# Reading a nanobody interface on a CheY-like receiver domain

The target is a CheY chemotaxis protein or CheY-like receiver (REC) domain from Parafilimonas.

Target sequence: MPVFKKALFVDDDVIAINISERLLTFNGFAEEVVAKTDGEQAKAFLLHNKADLPDIIFVDLYMSIMSGVEFIKWLNTWQAKENLHVPVYVLSSSMSIDDFNLVSKHQISGYIVKPLTSGHLKEITTKHANKLHHFLKLY

Starting nanobody, numbered sequentially from its first residue: QVQLVESGGALVQPGGSLRLSCAASGFTLSSYISRWYRQAPGKEREWVAGMNKDPSYTSYEDSVKGRFTISRDDARNTVYLQMNSLKPEDTAVYYCNVLGTVSYWGQGTQVTVSS

None of the nanobodies described here was ever made or assayed; their structures and their effects on binding are all computed predictions.

## CDR3 positions 104 and 99

The first round tested Y104K. In the starting design, the first incumbent, binder Y104 sits late in CDR3 and only grazed target K127. The substitution was inferior by the score, and the incumbent stayed. K104 made no lasting contact with the target, and binder R35 lost its packing against target S104. A likely reason is charge: a lysine placed near K127 sets two positive groups close together.

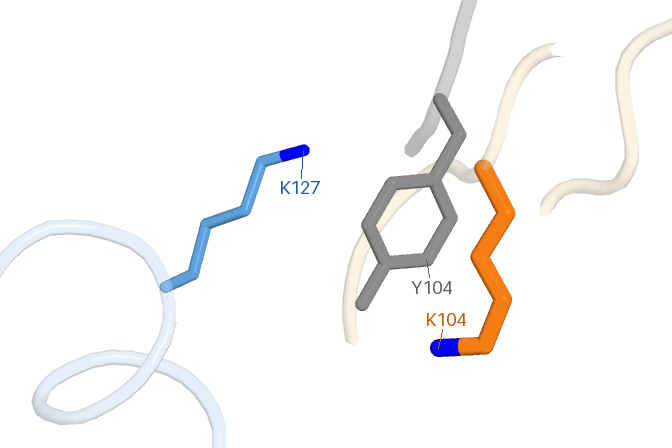
Close-up of Y104K near target K127, with the old side chain in gray, the new one in orange and the target in blue. Dashes in these pictures mark polar contacts in a single prediction; the discussion ignores those that don't recur across predictions.

Round two moved to the start of the loop with L99Y. Binder L99 packed against target I108, G110 and Y111, a largely nonpolar patch. L99Y was predicted to be strongly deleterious and was dropped. The model gave no pose it could trust, so there are no new contacts to read. Perhaps tyrosine, bulkier and with a polar hydroxyl, is poorly accommodated where leucine sat.

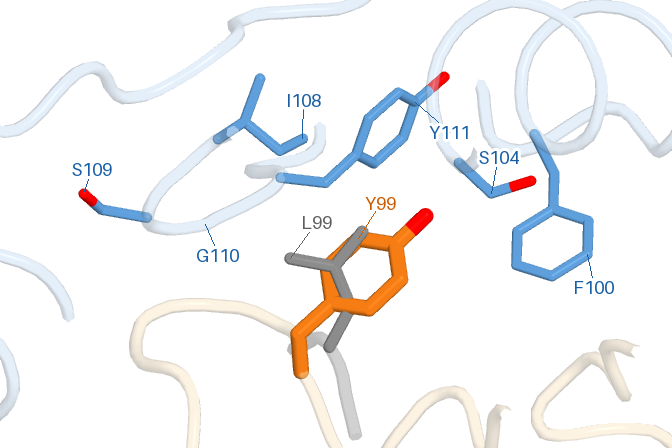
Close-up of L99Y with target F100, S104, I108, S109, G110 and Y111.

## CDR1 position 35

Round three was R35K. Binder R35 used its side chain to hydrogen-bond to the backbone of target S104 and H106, and it also packed against S104. The substitution was superior by the score, so K35 entered the incumbent. Lysine kept every one of those contacts, as its positive charge and long chain would allow, while binder W105 gained packing against target Q107. That one extra contact may contribute, but it hardly accounts for the gain by itself.

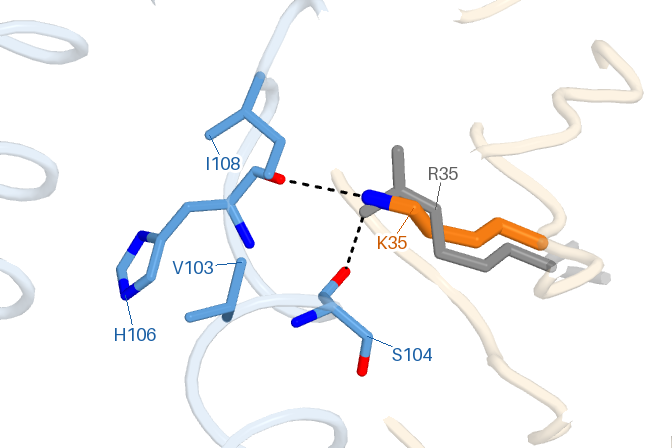
Close-up of R35K with target V103, S104, H106 and I108.

## CDR3 positions 102 and 101

Next came V102D. Binder V102 packed against target Y89, E123, I124 and K127. The aspartate was predicted to be deleterious, and V102 was retained. D102 kept only K127. Neighboring T101 lost its packing against H120 and E123, and the S103 side chain lost its hydrogen bond to the backbone of S109. New contacts from K35 and L99 to target V103 did not make up for this. Aspartate probably suits the site badly because it is charged where valine met nonpolar Y89 and I124, and it shares its negative charge with nearby E123.

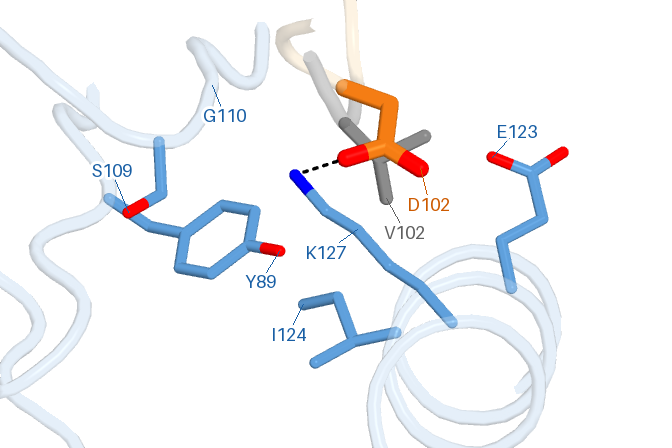
Close-up of V102D with target Y89, S109, G110, E123, I124 and K127.

Round five tried T101P. Binder T101 packed against target H120 and E123 and hydrogen-bonded to E123. By the score the proline was inferior, and the incumbent was unchanged. P101 lay near several target residues, from Y89 to E123, but only in glancing contact. Its side chain cannot hydrogen-bond, so losing the link to E123 is a plausible cause.

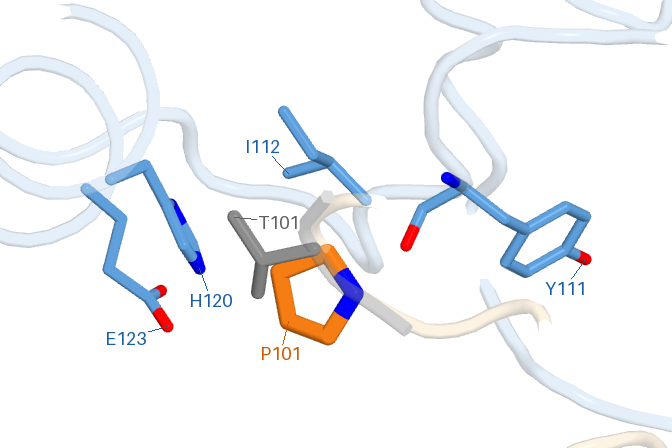
Close-up of T101P with target Y111, I112, H120 and E123.

The same threonine, with the same contacts, was then replaced in T101G. This too was predicted to be deleterious and went no further. G101 made only passing contact with the target, although K35 gained a hydrogen bond to the backbone of V103. Glycine has no side chain with which to pack or to reach E123, which probably explains the result.

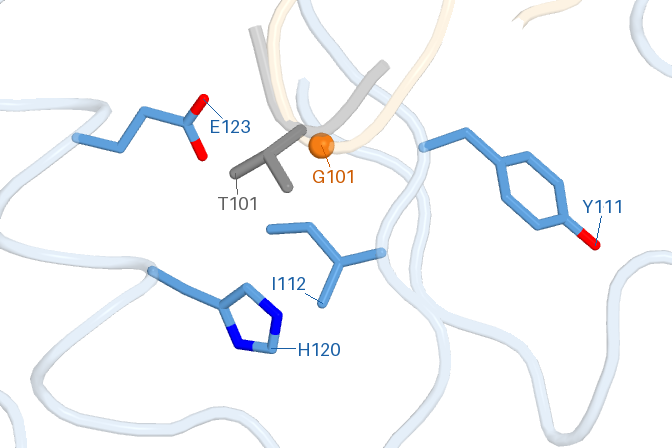
Close-up of T101G with target Y111, I112, H120 and E123.

## CDR2 positions 52 and 57, with CDR3 position 101

Round seven was N52Y. Binder N52, in CDR2, packed against target F100 alone. The substitution was predicted to be beneficial, and Y52 was carried forward. The tyrosine packed against M95, S96, I97 and F100, and its side chain hydrogen-bonded to the backbone of M95. The S103 side chain lost its bond to the backbone of S109. A large aromatic side chain with a polar end plausibly suits this mostly nonpolar surface better than a short amide.

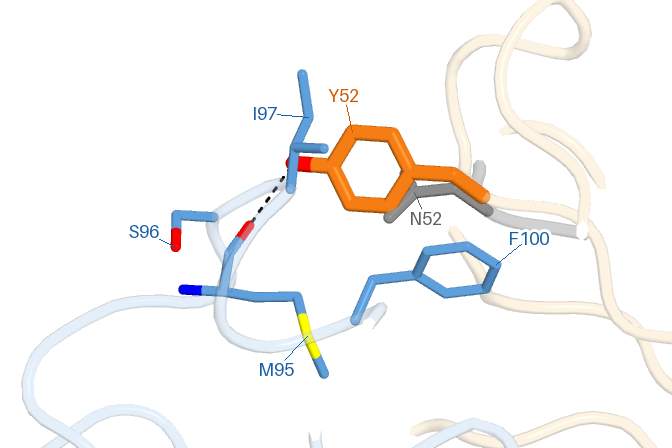
Close-up of N52Y with target M95, S96, I97 and F100.

Round eight joined two substitutions, Y57V and T101N. Binder Y57, in CDR2, packed against target I97; T101 still packed against H120 and E123 and hydrogen-bonded to E123. The pair was superior by the score, and both changes joined the incumbent. V57 touched F100 as well as I97. N101 kept the hydrogen bond to E123 and exchanged its earlier packing for contact with I112. Both changes look compatible with their surroundings, but the round cannot say which one brought the gain.

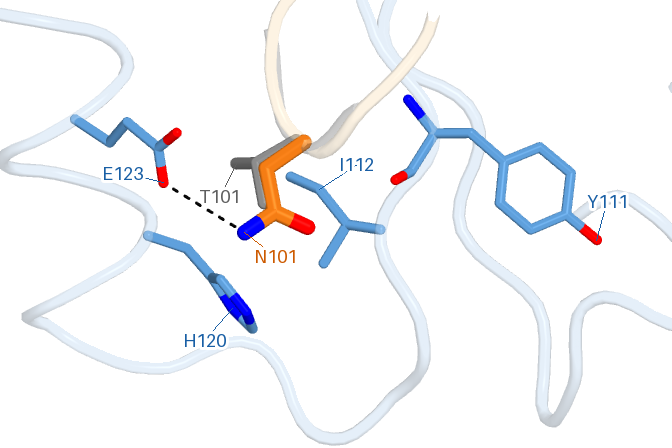
Close-up of T101N with target Y111, I112, H120 and E123.

## CDR3 positions 101 and 102, and CDR1 position 33

Round nine paired N101L with V102Y. Binder N101 packed against target I112 and hydrogen-bonded to E123, while V102 packed against Y89, E123, I124 and K127. Together they were far inferior by the score, and neither was kept. L101 still packed against I112, and now E123, but had no hydrogen bond to offer. Y102 gained a side-chain hydrogen bond to the backbone of E123 yet lost Y89 and I124. The backbone of S103 lost its bond to K127, though its side chain gained one to the backbone of I108. Lost polar pairing at 101 and excess size at 102 are both possible causes, and the pair does not separate them.

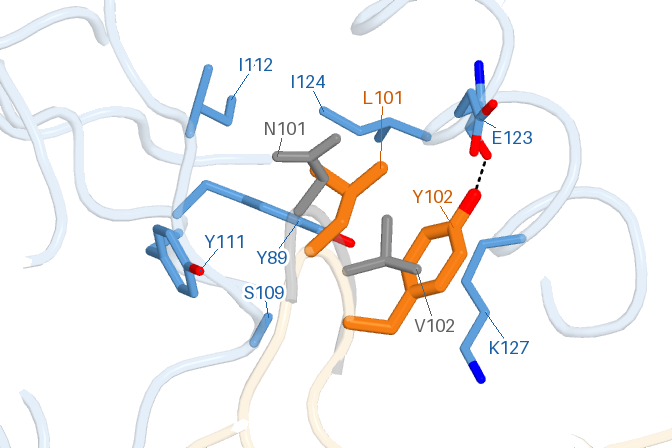
Close-up of V102Y and N101L with target Y89, S109, Y111, I112, E123, I124 and K127.

I33F followed in CDR1. Binder I33 packed against target M95 and F100. The phenylalanine was predicted to be deleterious, so I33 stayed. F33 met the same two residues, but Y52 lost its packing against M95. The larger ring may crowd the neighboring tyrosine.

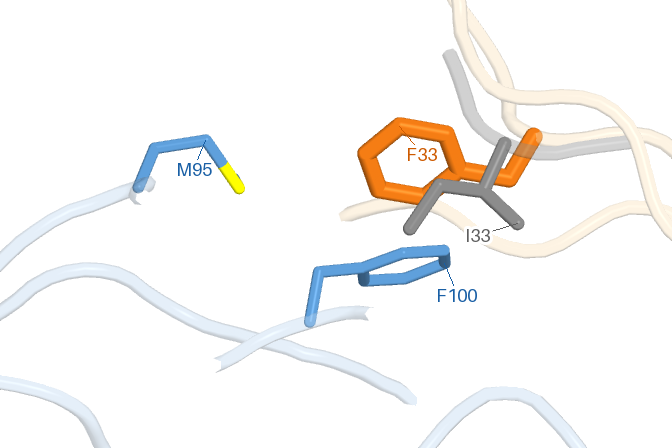
Close-up of I33F with target M95 and F100.

## CDR3 position 99 and CDR2 positions 57 and 53

Round eleven returned to L99, still packed against target I108, G110 and Y111, with L99D. It was far inferior by the score and was rejected. Again the model settled on no reliable pose, leaving no contacts to compare. A charged side chain in place of a nonpolar one, beside I108 and Y111, is a reasonable suspect.

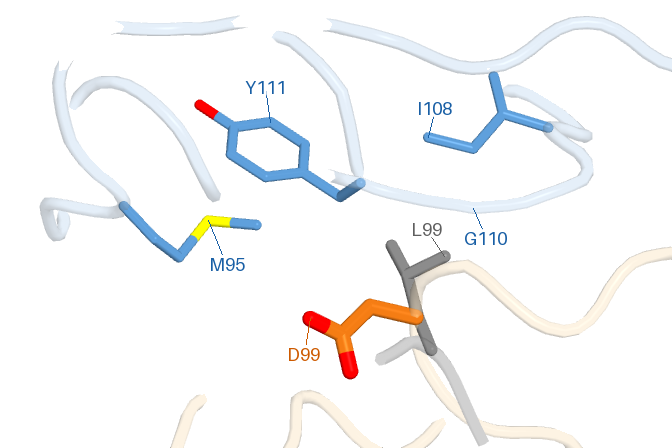
Close-up of L99D, laid onto the earlier design's pose, with target M95, I108, G110 and Y111.

Round twelve was V57M. Binder V57 packed against target I97 and F100. The prediction was strongly deleterious, and V57 remained. M57 kept I97 but lost F100. Y52 no longer packed against S96 or I97, and S59 lost its hydrogen bond to S104. New contacts from S103 and Y104 did not compensate. Methionine is longer and more flexible than valine, which may disturb this part of CDR2.

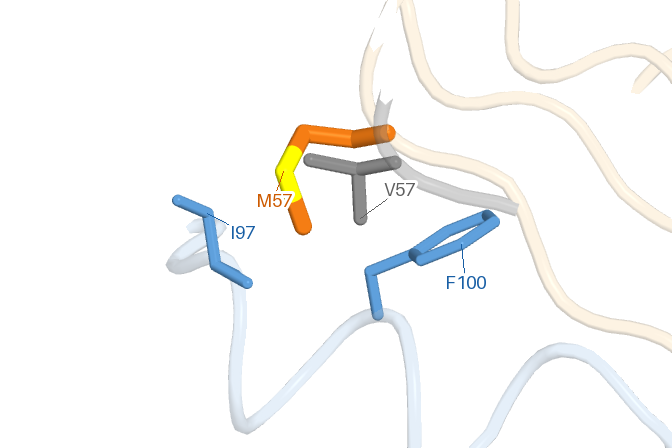
Close-up of V57M with target I97 and F100.

Round thirteen combined K53L with L99D. Binder K53, in CDR2, only brushed target M95; L99 held its usual three contacts. The pair was predicted to be neutral, and the incumbent was kept. L53 made no steady contact, and D99 kept only I108. The S103 side chain gained hydrogen bonds to the backbone of I108, S109 and G110, while S59, N101 and V102 each lost a contact. The new bonds may offset the losses, but the contacts do not settle why D99 fared so much better here than alone.

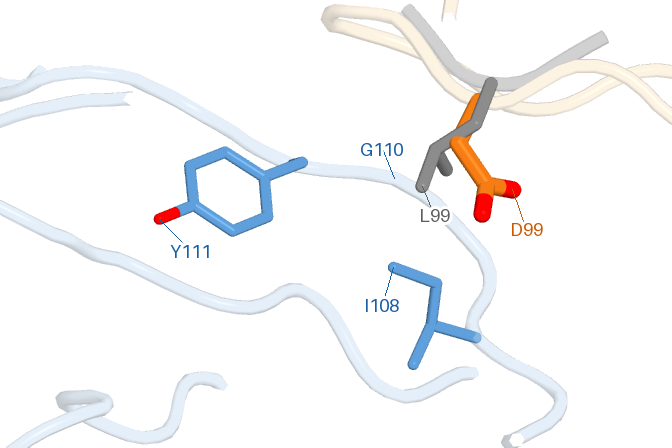
Close-up of L99D with target I108, G110 and Y111.

K53L was then tested by itself, against the same slight contact with M95. It came out level with the incumbent by the score and was not adopted. L53 again made no steady contact, and Y104 gained packing against K127. With so little touching the target at position 53, a small effect is unsurprising.

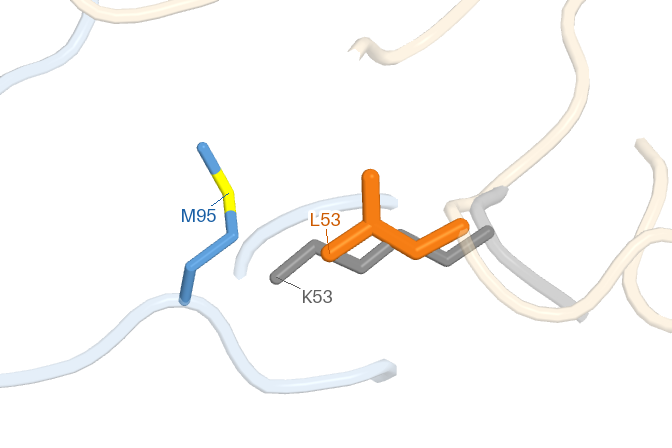
Close-up of K53L with target M95.

## CDR1 positions 33 and 35, and CDR3 position 103

I33L revisited the isoleucine that packed against target M95 and F100. It was predicted to be neutral, and I33 stayed in place. L33 touched the same two residues, as expected of a nonpolar side chain of equal size.

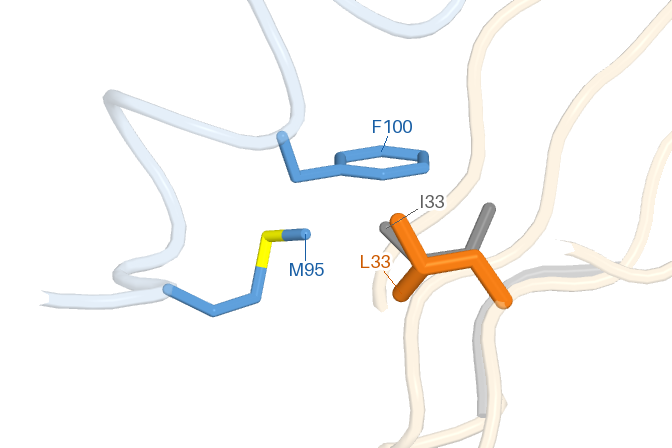
Close-up of I33L with target M95 and F100.

Round sixteen joined K35Q and S103T. Binder K35 hydrogen-bonded to the backbone of target S104 and H106 and packed against S104. S103 packed against S109 and, through its own backbone, bonded to S109 and K127. The pair was far inferior by the score, and the incumbent stood. Q35 kept its packing but lost both hydrogen bonds; T103 kept all its contacts and added a side-chain bond to the backbone of S109. S59 and W105 each lost a contact. The shorter, uncharged glutamine is the likelier culprit, but the two changes were never separated.

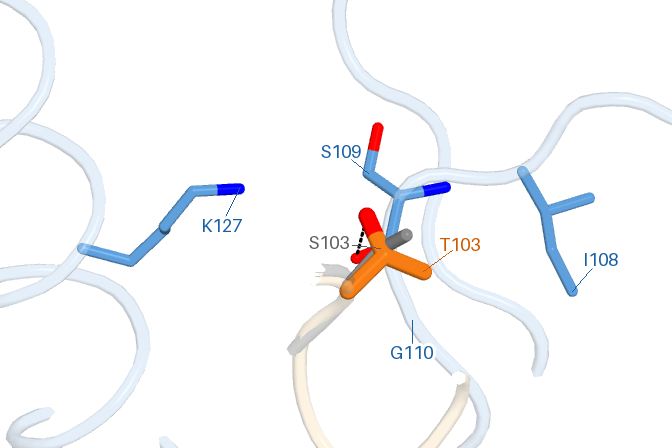
Close-up of S103T with target I108, S109, G110 and K127.

## The best design

The best design was the incumbent from round eight, carrying R35K, N52Y, Y57V and T101N. It was far superior to the starting nanobody by the score, with a confidently predicted interface.

Final nanobody: QVQLVESGGALVQPGGSLRLSCAASGFTLSSYISKWYRQAPGKEREWVAGMYKDPSVTSYEDSVKGRFTISRDDARNTVYLQMNSLKPEDTAVYYCNVLGNVSYWGQGTQVTVSS

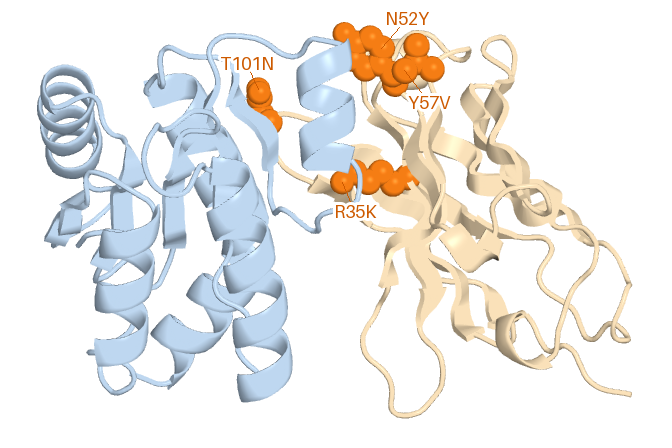
The whole final complex, with the target in pale blue, the binder in pale orange and the side chains that differ from the start as orange spheres.

## What this target wants from a binder

The predictions favor a nonpolar CDR1 and CDR2 surface against target M95, I97 and F100. Position 33 accepts isoleucine or leucine but not phenylalanine. Position 52 favors tyrosine over asparagine. Valine looks suitable at 57, where methionine should be avoided, although valine's own benefit was never isolated from T101N. Position 53 tolerates lysine or leucine.

At position 35 they favor lysine over arginine, with hydrogen bonds to the backbone of S104 and H106; glutamine looks risky, though it was tested only alongside S103T.

In CDR3, leucine at 99 suits I108, G110 and Y111. Tyrosine and aspartate were each strongly disfavored alone, but aspartate's neutral result beside K53L leaves that rule less than absolute. Position 101 calls for a side chain that can hydrogen-bond to E123, so proline and glycine are poor choices, and leucine is doubtful. Position 102 favors compact, nonpolar valine over aspartate, with tyrosine tested only beside N101L. Serine at 103 is worth keeping for its backbone bonds to S109 and K127, and lysine at 104, close to K127, is best avoided.